# Fitting a nanobody to the enamine deaminase RidA

How can one binder suit a surface that is both charged and greasy? This site on RidA, an enamine deaminase of the YjgF/YER057c/UK114 family from Actinomycetota, sets arginine-rich helices beside largely nonpolar strands and loops. Covering nonpolar groups is usually favorable, while covering charges strips away water that must be compensated.

The target sequence: MEPADLPPSPHTLVNPPELGPTPGFSHAVVPAPGRAVHLAGQIASGPGGTLVARDLPDQFGVALDNVVTALRACGGAPEHLVSLTIYTTDVPGYRSAAREIGRAYRARLGRHYPAMALLGVTDLFEPGALVELVGAAVIPDSGPGGTSA

The starting nanobody: EVQLVESGGGLVQPGGSLRLSCAASGFTSSNYVMAWFRQAPGKEREGVSGIYIVDGSTYYADSVKGRFTISSDNAKNTVYLQMNSLRPEDTAVYYCARGPIIFVFDLDEEDFPYWGKGTLVTVSS

The two are predicted to dock like this:
Amino acid sequence: MEPADLPPSPHTLVNPPELGPTPGFSHAVVPAPGRAVHLAGQIASGPGGTLVARDLPDQFGVALDNVVTALRACGGAPEHLVSLTIYTTDVPGYRSAAREIGRAYRARLGRHYPAMALLGVTDLFEPGALVELVGAAVIPDSGPGGTSA
Amino acid sequence: EVQLVESGGGLVQPGGSLRLSCAASGFTSSNYVMAWFRQAPGKEREGVSGIYIVDGSTYYADSVKGRFTISSDNAKNTVYLQMNSLRPEDTAVYYCARGPIIFVFDLDEEDFPYWGKGTLVTVSS
Repeated sequence: MEPADLPPSPHTLVNPPELGPTPGFSHAVVPAPGRAVHLAGQIASGPGGTLVARDLPDQFGVALDNVVTALRACGGAPEHLVSLTIYTTDVPGYRSAAREIGRAYRARLGRHYPAMALLGVTDLFEPGALVELVGAAVIPDSGPGGTSA
Repeated sequence: EVQLVESGGGLVQPGGSLRLSCAASGFTSSNYVMAWFRQAPGKEREGVSGIYIVDGSTYYADSVKGRFTISSDNAKNTVYLQMNSLRPEDTAVYYCARGPIIFVFDLDEEDFPYWGKGTLVTVSS
């Protein structure tokens, strides 16, 4: 998969040097003025509601597609994400597949790295789910004259 | 203060083997990724292999799978790249790199803040 060519994010990505390097995420995101979007957790479900992938990198890709789909339905775009939390039942498997997961990530979000966390969990609600993604975004107001001010 | 020092480069014939070493010093974190990158003349730098120090998980570029092996000796803060069945296209400067754990990762050089100076590997008859 080829990396996505996204516009620059409208948000300010903040990475204090005293917290160390941040490859693959930002320590904080200060959103532009706009509408907040709270996205439900997404797993690798297809349009019929059943899992459509088996291994962790493929599940990650489908789950991220579902995050982007939900965001686009709100009028947003991937560069509007302010946070993305990754829950997995298999942290060692995630590390072993990091290159494949990274390609899946960049195909959809390019180099937009919101505030992120990766957490191992004992289980996910849907049987067979290996990863669940929870995002939040801010869709910026339309241009300078478009705000409610 | 912080240093990554590569060694083990040299001239080798096609089909030969070399073992690269990368000694790390001055780092205070224990949870990190070590990686090898290479840059052939006139080409962009590319990722070769990586290892998560915490659990020993490894990954490889497709071009080197089955021929190269990354390993670590955590007591010595040293990472190794065993290169077997070397080909002329493996000729490059090999760089050791160190980065924090990342959630999304494909051996991209932008994800690594710390780099060694490189060691030259020449595969030639």

All structures here are computed, and effects on binding are inferred from their interfaces, with nothing measured. Residues are numbered sequentially along each chain, without an antibody numbering scheme. Each step mutates the working design, the best nanobody so far, and is compared with it.

## CDR2 and the helical face

What does Y59F do in CDR2? The modelled interaction gets stronger, and the mutation is kept. The starting nanobody has no reliable placement, whereas F59 now rests against target R99. Dropping the hydroxyl may suit the arginine's hydrocarbon stem, though there are no earlier contacts to compare.

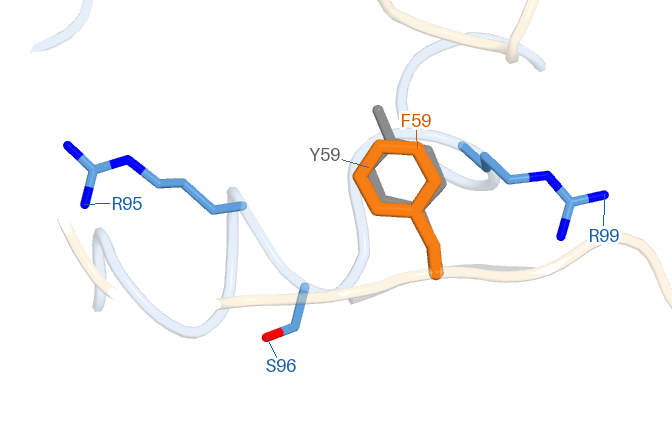
Y59F near target R95, S96 and R99, with the old side chain gray, the new one orange and the target's residues blue. Throughout, dashed lines are the polar contacts of just the one model drawn; a bond that most other predictions lack is treated as absent in the text.

How does Y52V+D55L fare? It comes out far behind in the prediction, with no dependable pose, and is dropped. Binder Y52 and D55 both lie against target R95, with D55 forming a salt bridge. Aliphatic replacements offer the arginine neither a ring nor a countercharge, and either loss could be responsible.

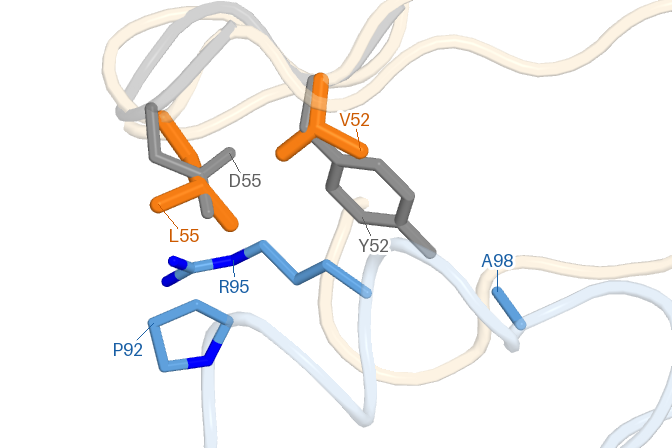
Y52V+D55L laid onto the earlier design's pose, near target P92, R95 and A98.

And S57N+E110N? The pair is predicted to weaken binding and is set aside. Binder S57 touches target R95, and E110 in CDR3 forms a salt bridge with target R111. The variant's placement is uncertain, so crowding at the first position and lost charge at the second are only possible explanations.

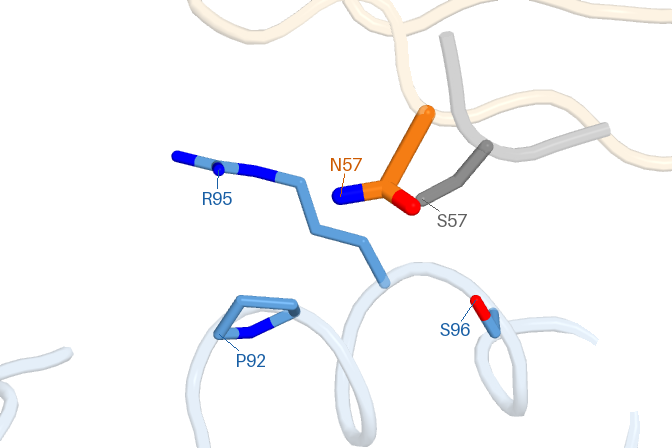
S57N beside target P92, R95 and S96.

## CDR3 and the nonpolar patch

What follows from D55S+F103H? The modelled interaction gets much weaker, and neither mutation stays. Binder F103 in CDR3 sits against target F25, M116, A117 and L118, while its backbone hydrogen-bonds to target Y94. Histidine is smaller and more polar, and serine cannot keep the salt bridge to target R95. Without a settled pose, the effects cannot be separated.

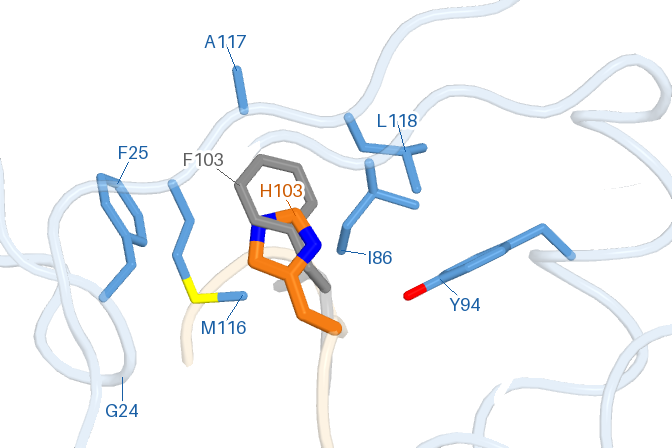
F103H among target F25, Y94, M116, A117 and L118.

What about Y52S+F103L? This pair is predicted to diminish binding sharply and is discarded, again with no trustworthy placement. Serine removes the ring beside target R95, while leucine stays nonpolar but probably covers less of the patch around target F25. Either change may matter.

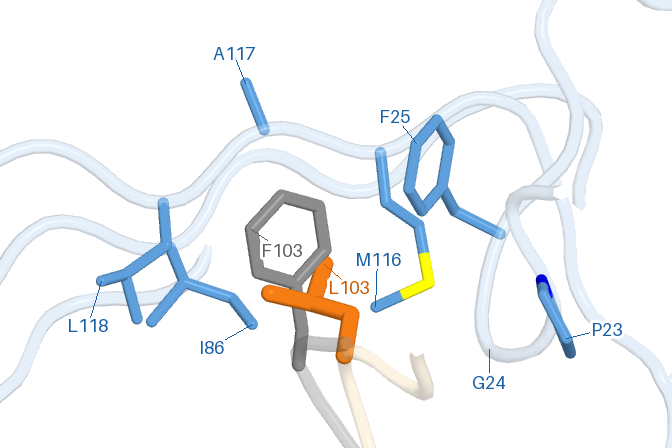
F103L among target F25, M116, A117 and L118.

How does F103R do alone? It comes out behind in the prediction, so phenylalanine remains. The model no longer settles on a pose. In this working design, a flexible, charged side chain apparently fails to replace the ring's contacts with target F25 and the strand at M116 to L118.

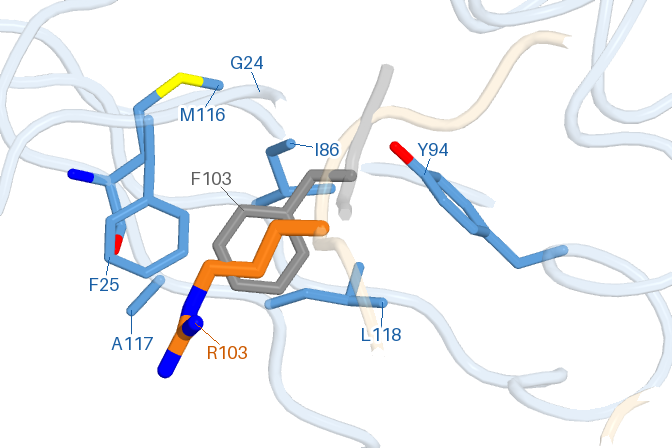
F103R near target F25, Y94, M116 and L118.

What happens next door with V104L? Predicted binding is essentially unchanged, and valine stays. Both side chains touch target Y105 and Y113. Leucine gives up target G102 but reaches G24 and M116, and a backbone hydrogen bond forms to target R106. The gains and losses seem to cancel.

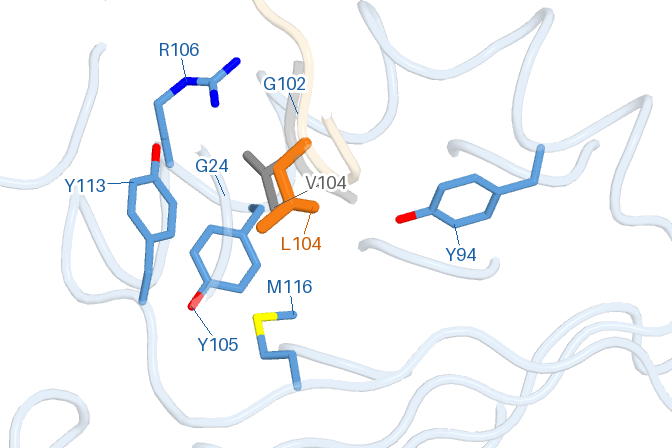
V104L amid target G24, G102, Y105, R106, Y113 and M116.

## Where CDR2 and CDR3 share the helices

What comes of T58A in CDR2? It is predicted to boost binding and joins the working design. Threonine has no steady contact, and alanine only grazes target S96. Binder F59 gains contact with target A98, while binder V104 leaves target G102 and binder D106 loses its salt bridge to target R103. These shifts do not clearly explain the gain.

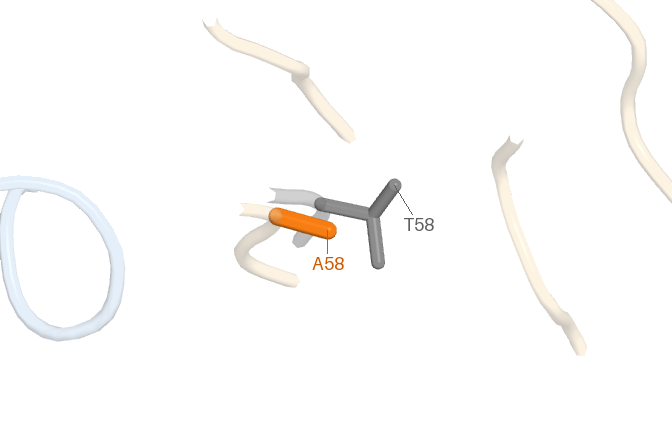
T58A, with no target residue close enough to be drawn.

How does F103Y compare? The prediction puts it about level, and it is not adopted. Tyrosine keeps the contacts with target F25, M116, A117 and L118, along with the backbone hydrogen bond to target Y94. The patch seems to accommodate a hydroxyl without rewarding it.

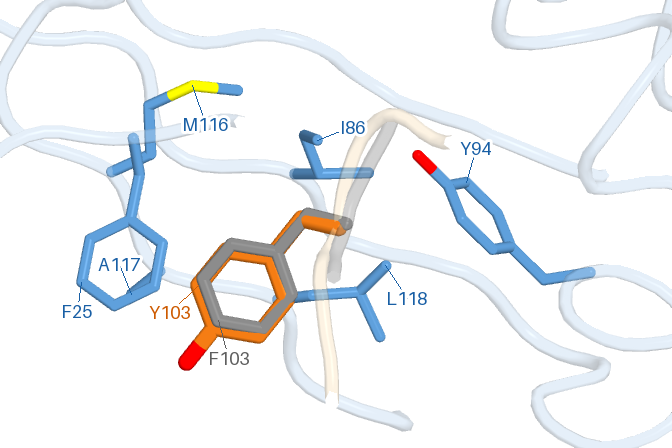
F103Y against target F25, M116, A117 and L118.

What is the effect of I102A+F105D in CDR3? The modelled interaction gets stronger, and both mutations carry forward. Binder A102 touches target P23, as isoleucine does. Binder F105 lies on target A98 and shares a backbone hydrogen bond with target G102, whereas D105 merely brushes target A98, R99 and G102.

Binder F59 and the backbone of binder D106 both gain contact with target R99. Meanwhile, binder Y52 leaves target A98, and binder D108 and E110 lose salt bridges to target R106 and R111, respectively. Extra negative charge may suit this basic surface, but neither mutation can be credited alone.

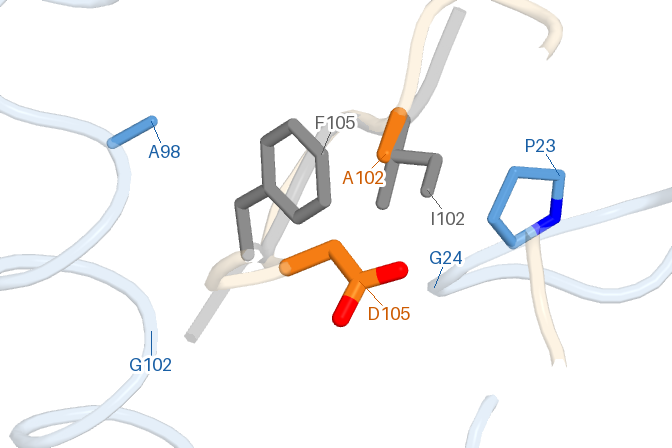
I102A+F105D near target P23, G24, A98 and G102.

Where does Y52E+L107Y land? It falls far behind in the prediction and is rejected, with no reliable pose. Binder Y52 rests on target R95, and L107 in CDR3 on target R99. Glutamate offers a countercharge but removes the ring, while tyrosine adds bulk at 107. Either could disturb the fit.

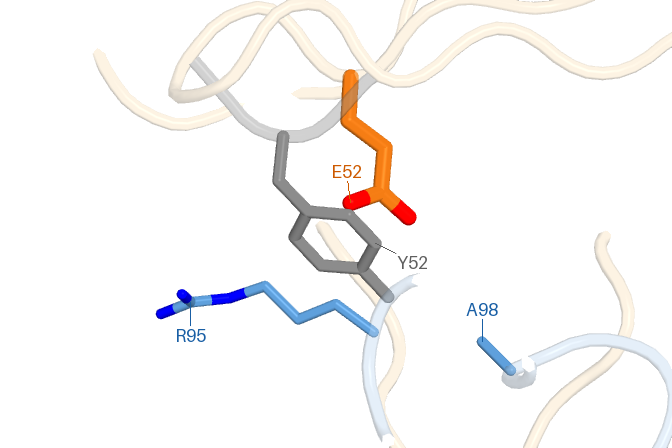
Y52E beside target R95 and A98.

## The proline-rich loop and the contacts around R95

What does G99K do in CDR3? The mutation is predicted to strengthen binding and is retained. Glycine has no steady contact, while lysine reaches target P23, plausibly using its hydrocarbon stem. Binder A102 shifts from target P23 to G24 and F25, and binder V104 loses contact with target G24. Binder D106 gains target G102 but loses its backbone hydrogen bond to target R99. The benefit may come partly from this rearrangement.

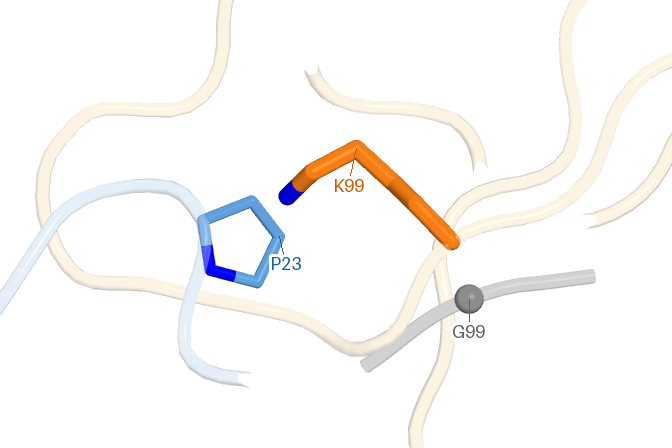
G99K next to target P23.

How does Y52G fare alone? The modelled interaction gets far weaker, so tyrosine stays. Glycine removes the whole side chain that meets target R95, and the pose becomes uncertain. This suggests an important contact, although added loop flexibility could contribute.

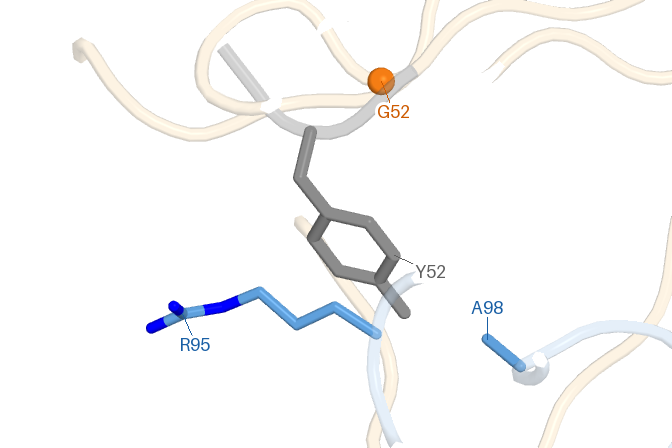
Y52G near target R95 and A98.

What results from F103R+P113I? The pair comes out ahead in the prediction and enters the working design. Binder R103 keeps phenylalanine's contacts with target F25, M116, A117 and L118 and the backbone hydrogen bond to target Y94. It also hydrogen-bonds to the backbone of target M116. Binder I113 reaches target P21, where proline has no steady contact. Binder K99, A102 and V104 lose touch with target P23, F25 and Y113, respectively.

Arginine's stem can cover nonpolar surface while its tip finds a polar partner. Yet F103R alone comes out behind in an earlier design, so its predicted effect may depend on P113I or the intervening mutations, and neither member of the pair earns sole credit.

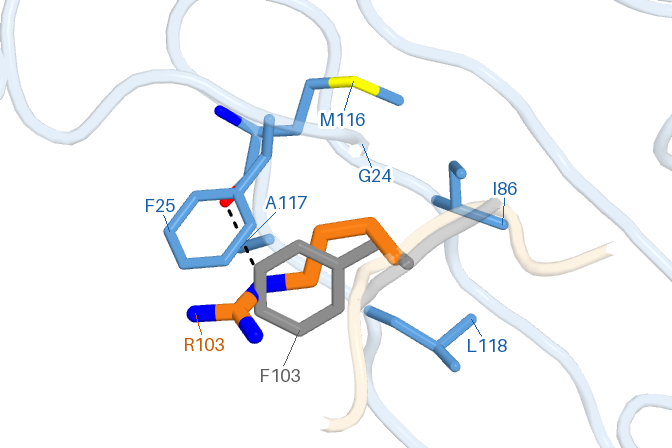
F103R among target G24, F25, M116, A117 and L118.

And Y52T? It is predicted to weaken binding greatly and is not kept. No convincing placement emerges, and threonine is probably too short to cover target R95 as tyrosine does, which fits the other replacements at this position.

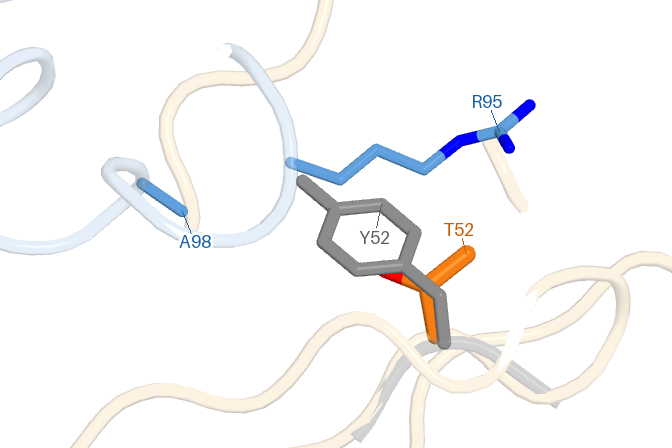
Y52T laid onto the earlier design's pose, near target R95 and A98.

## The whole interface

The best design carries T58A+Y59F+G99K+I102A+F103R+F105D+P113I. It comes out far ahead of the start in the prediction, with a confidently modelled interface.

Its sequence: EVQLVESGGGLVQPGGSLRLSCAASGFTSSNYVMAWFRQAPGKEREGVSGIYIVDGSAFYADSVKGRFTISSDNAKNTVYLQMNSLRPEDTAVYYCARKPIARVDDLDEEDFIYWGKGTLVTVSS

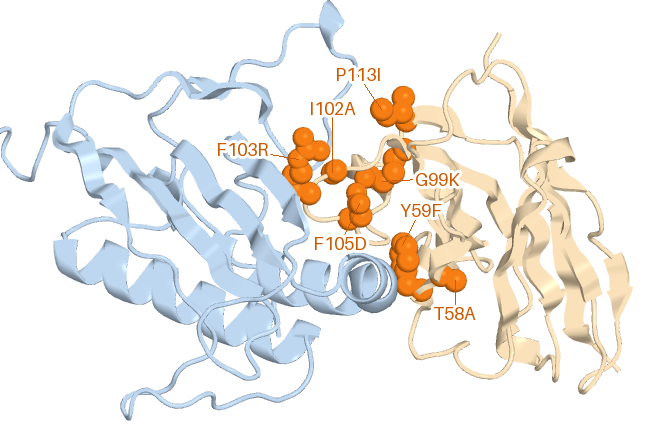
The final complex, with the target pale blue, the binder pale orange and side chains that differ from the start as orange spheres.

What does this target want from a binder? The predictions favor surrounding target R95 with binder Y52, D55 and S57: an aromatic ring, an acid and a small polar group. The evidence is firmest for Y52, since the other two change only alongside further mutations. Nearby, they favor alanine at binder 58 and phenylalanine at 59.

Binder 103 needs to cover the patch from target F25 to the M116–L118 strand. Phenylalanine and tyrosine do so in the models, as does arginine in the final setting. Nonpolar contacts extend to target P21 and P23 through binder P100 and I113, to target Y105 through binder V104, and to target R99 through binder L107.

Complementary charges complete the modelled interface. Binder D106 pairs with target R99 and R106, and binder D108, E110 and D111 with target R111. In the framework, D62 meets target R103 and K65 meets target E100.

The predictions argue against shrinking binder Y52 and suggest caution about removing acids that face target arginines, or assuming that arginine at binder 103 suits every background.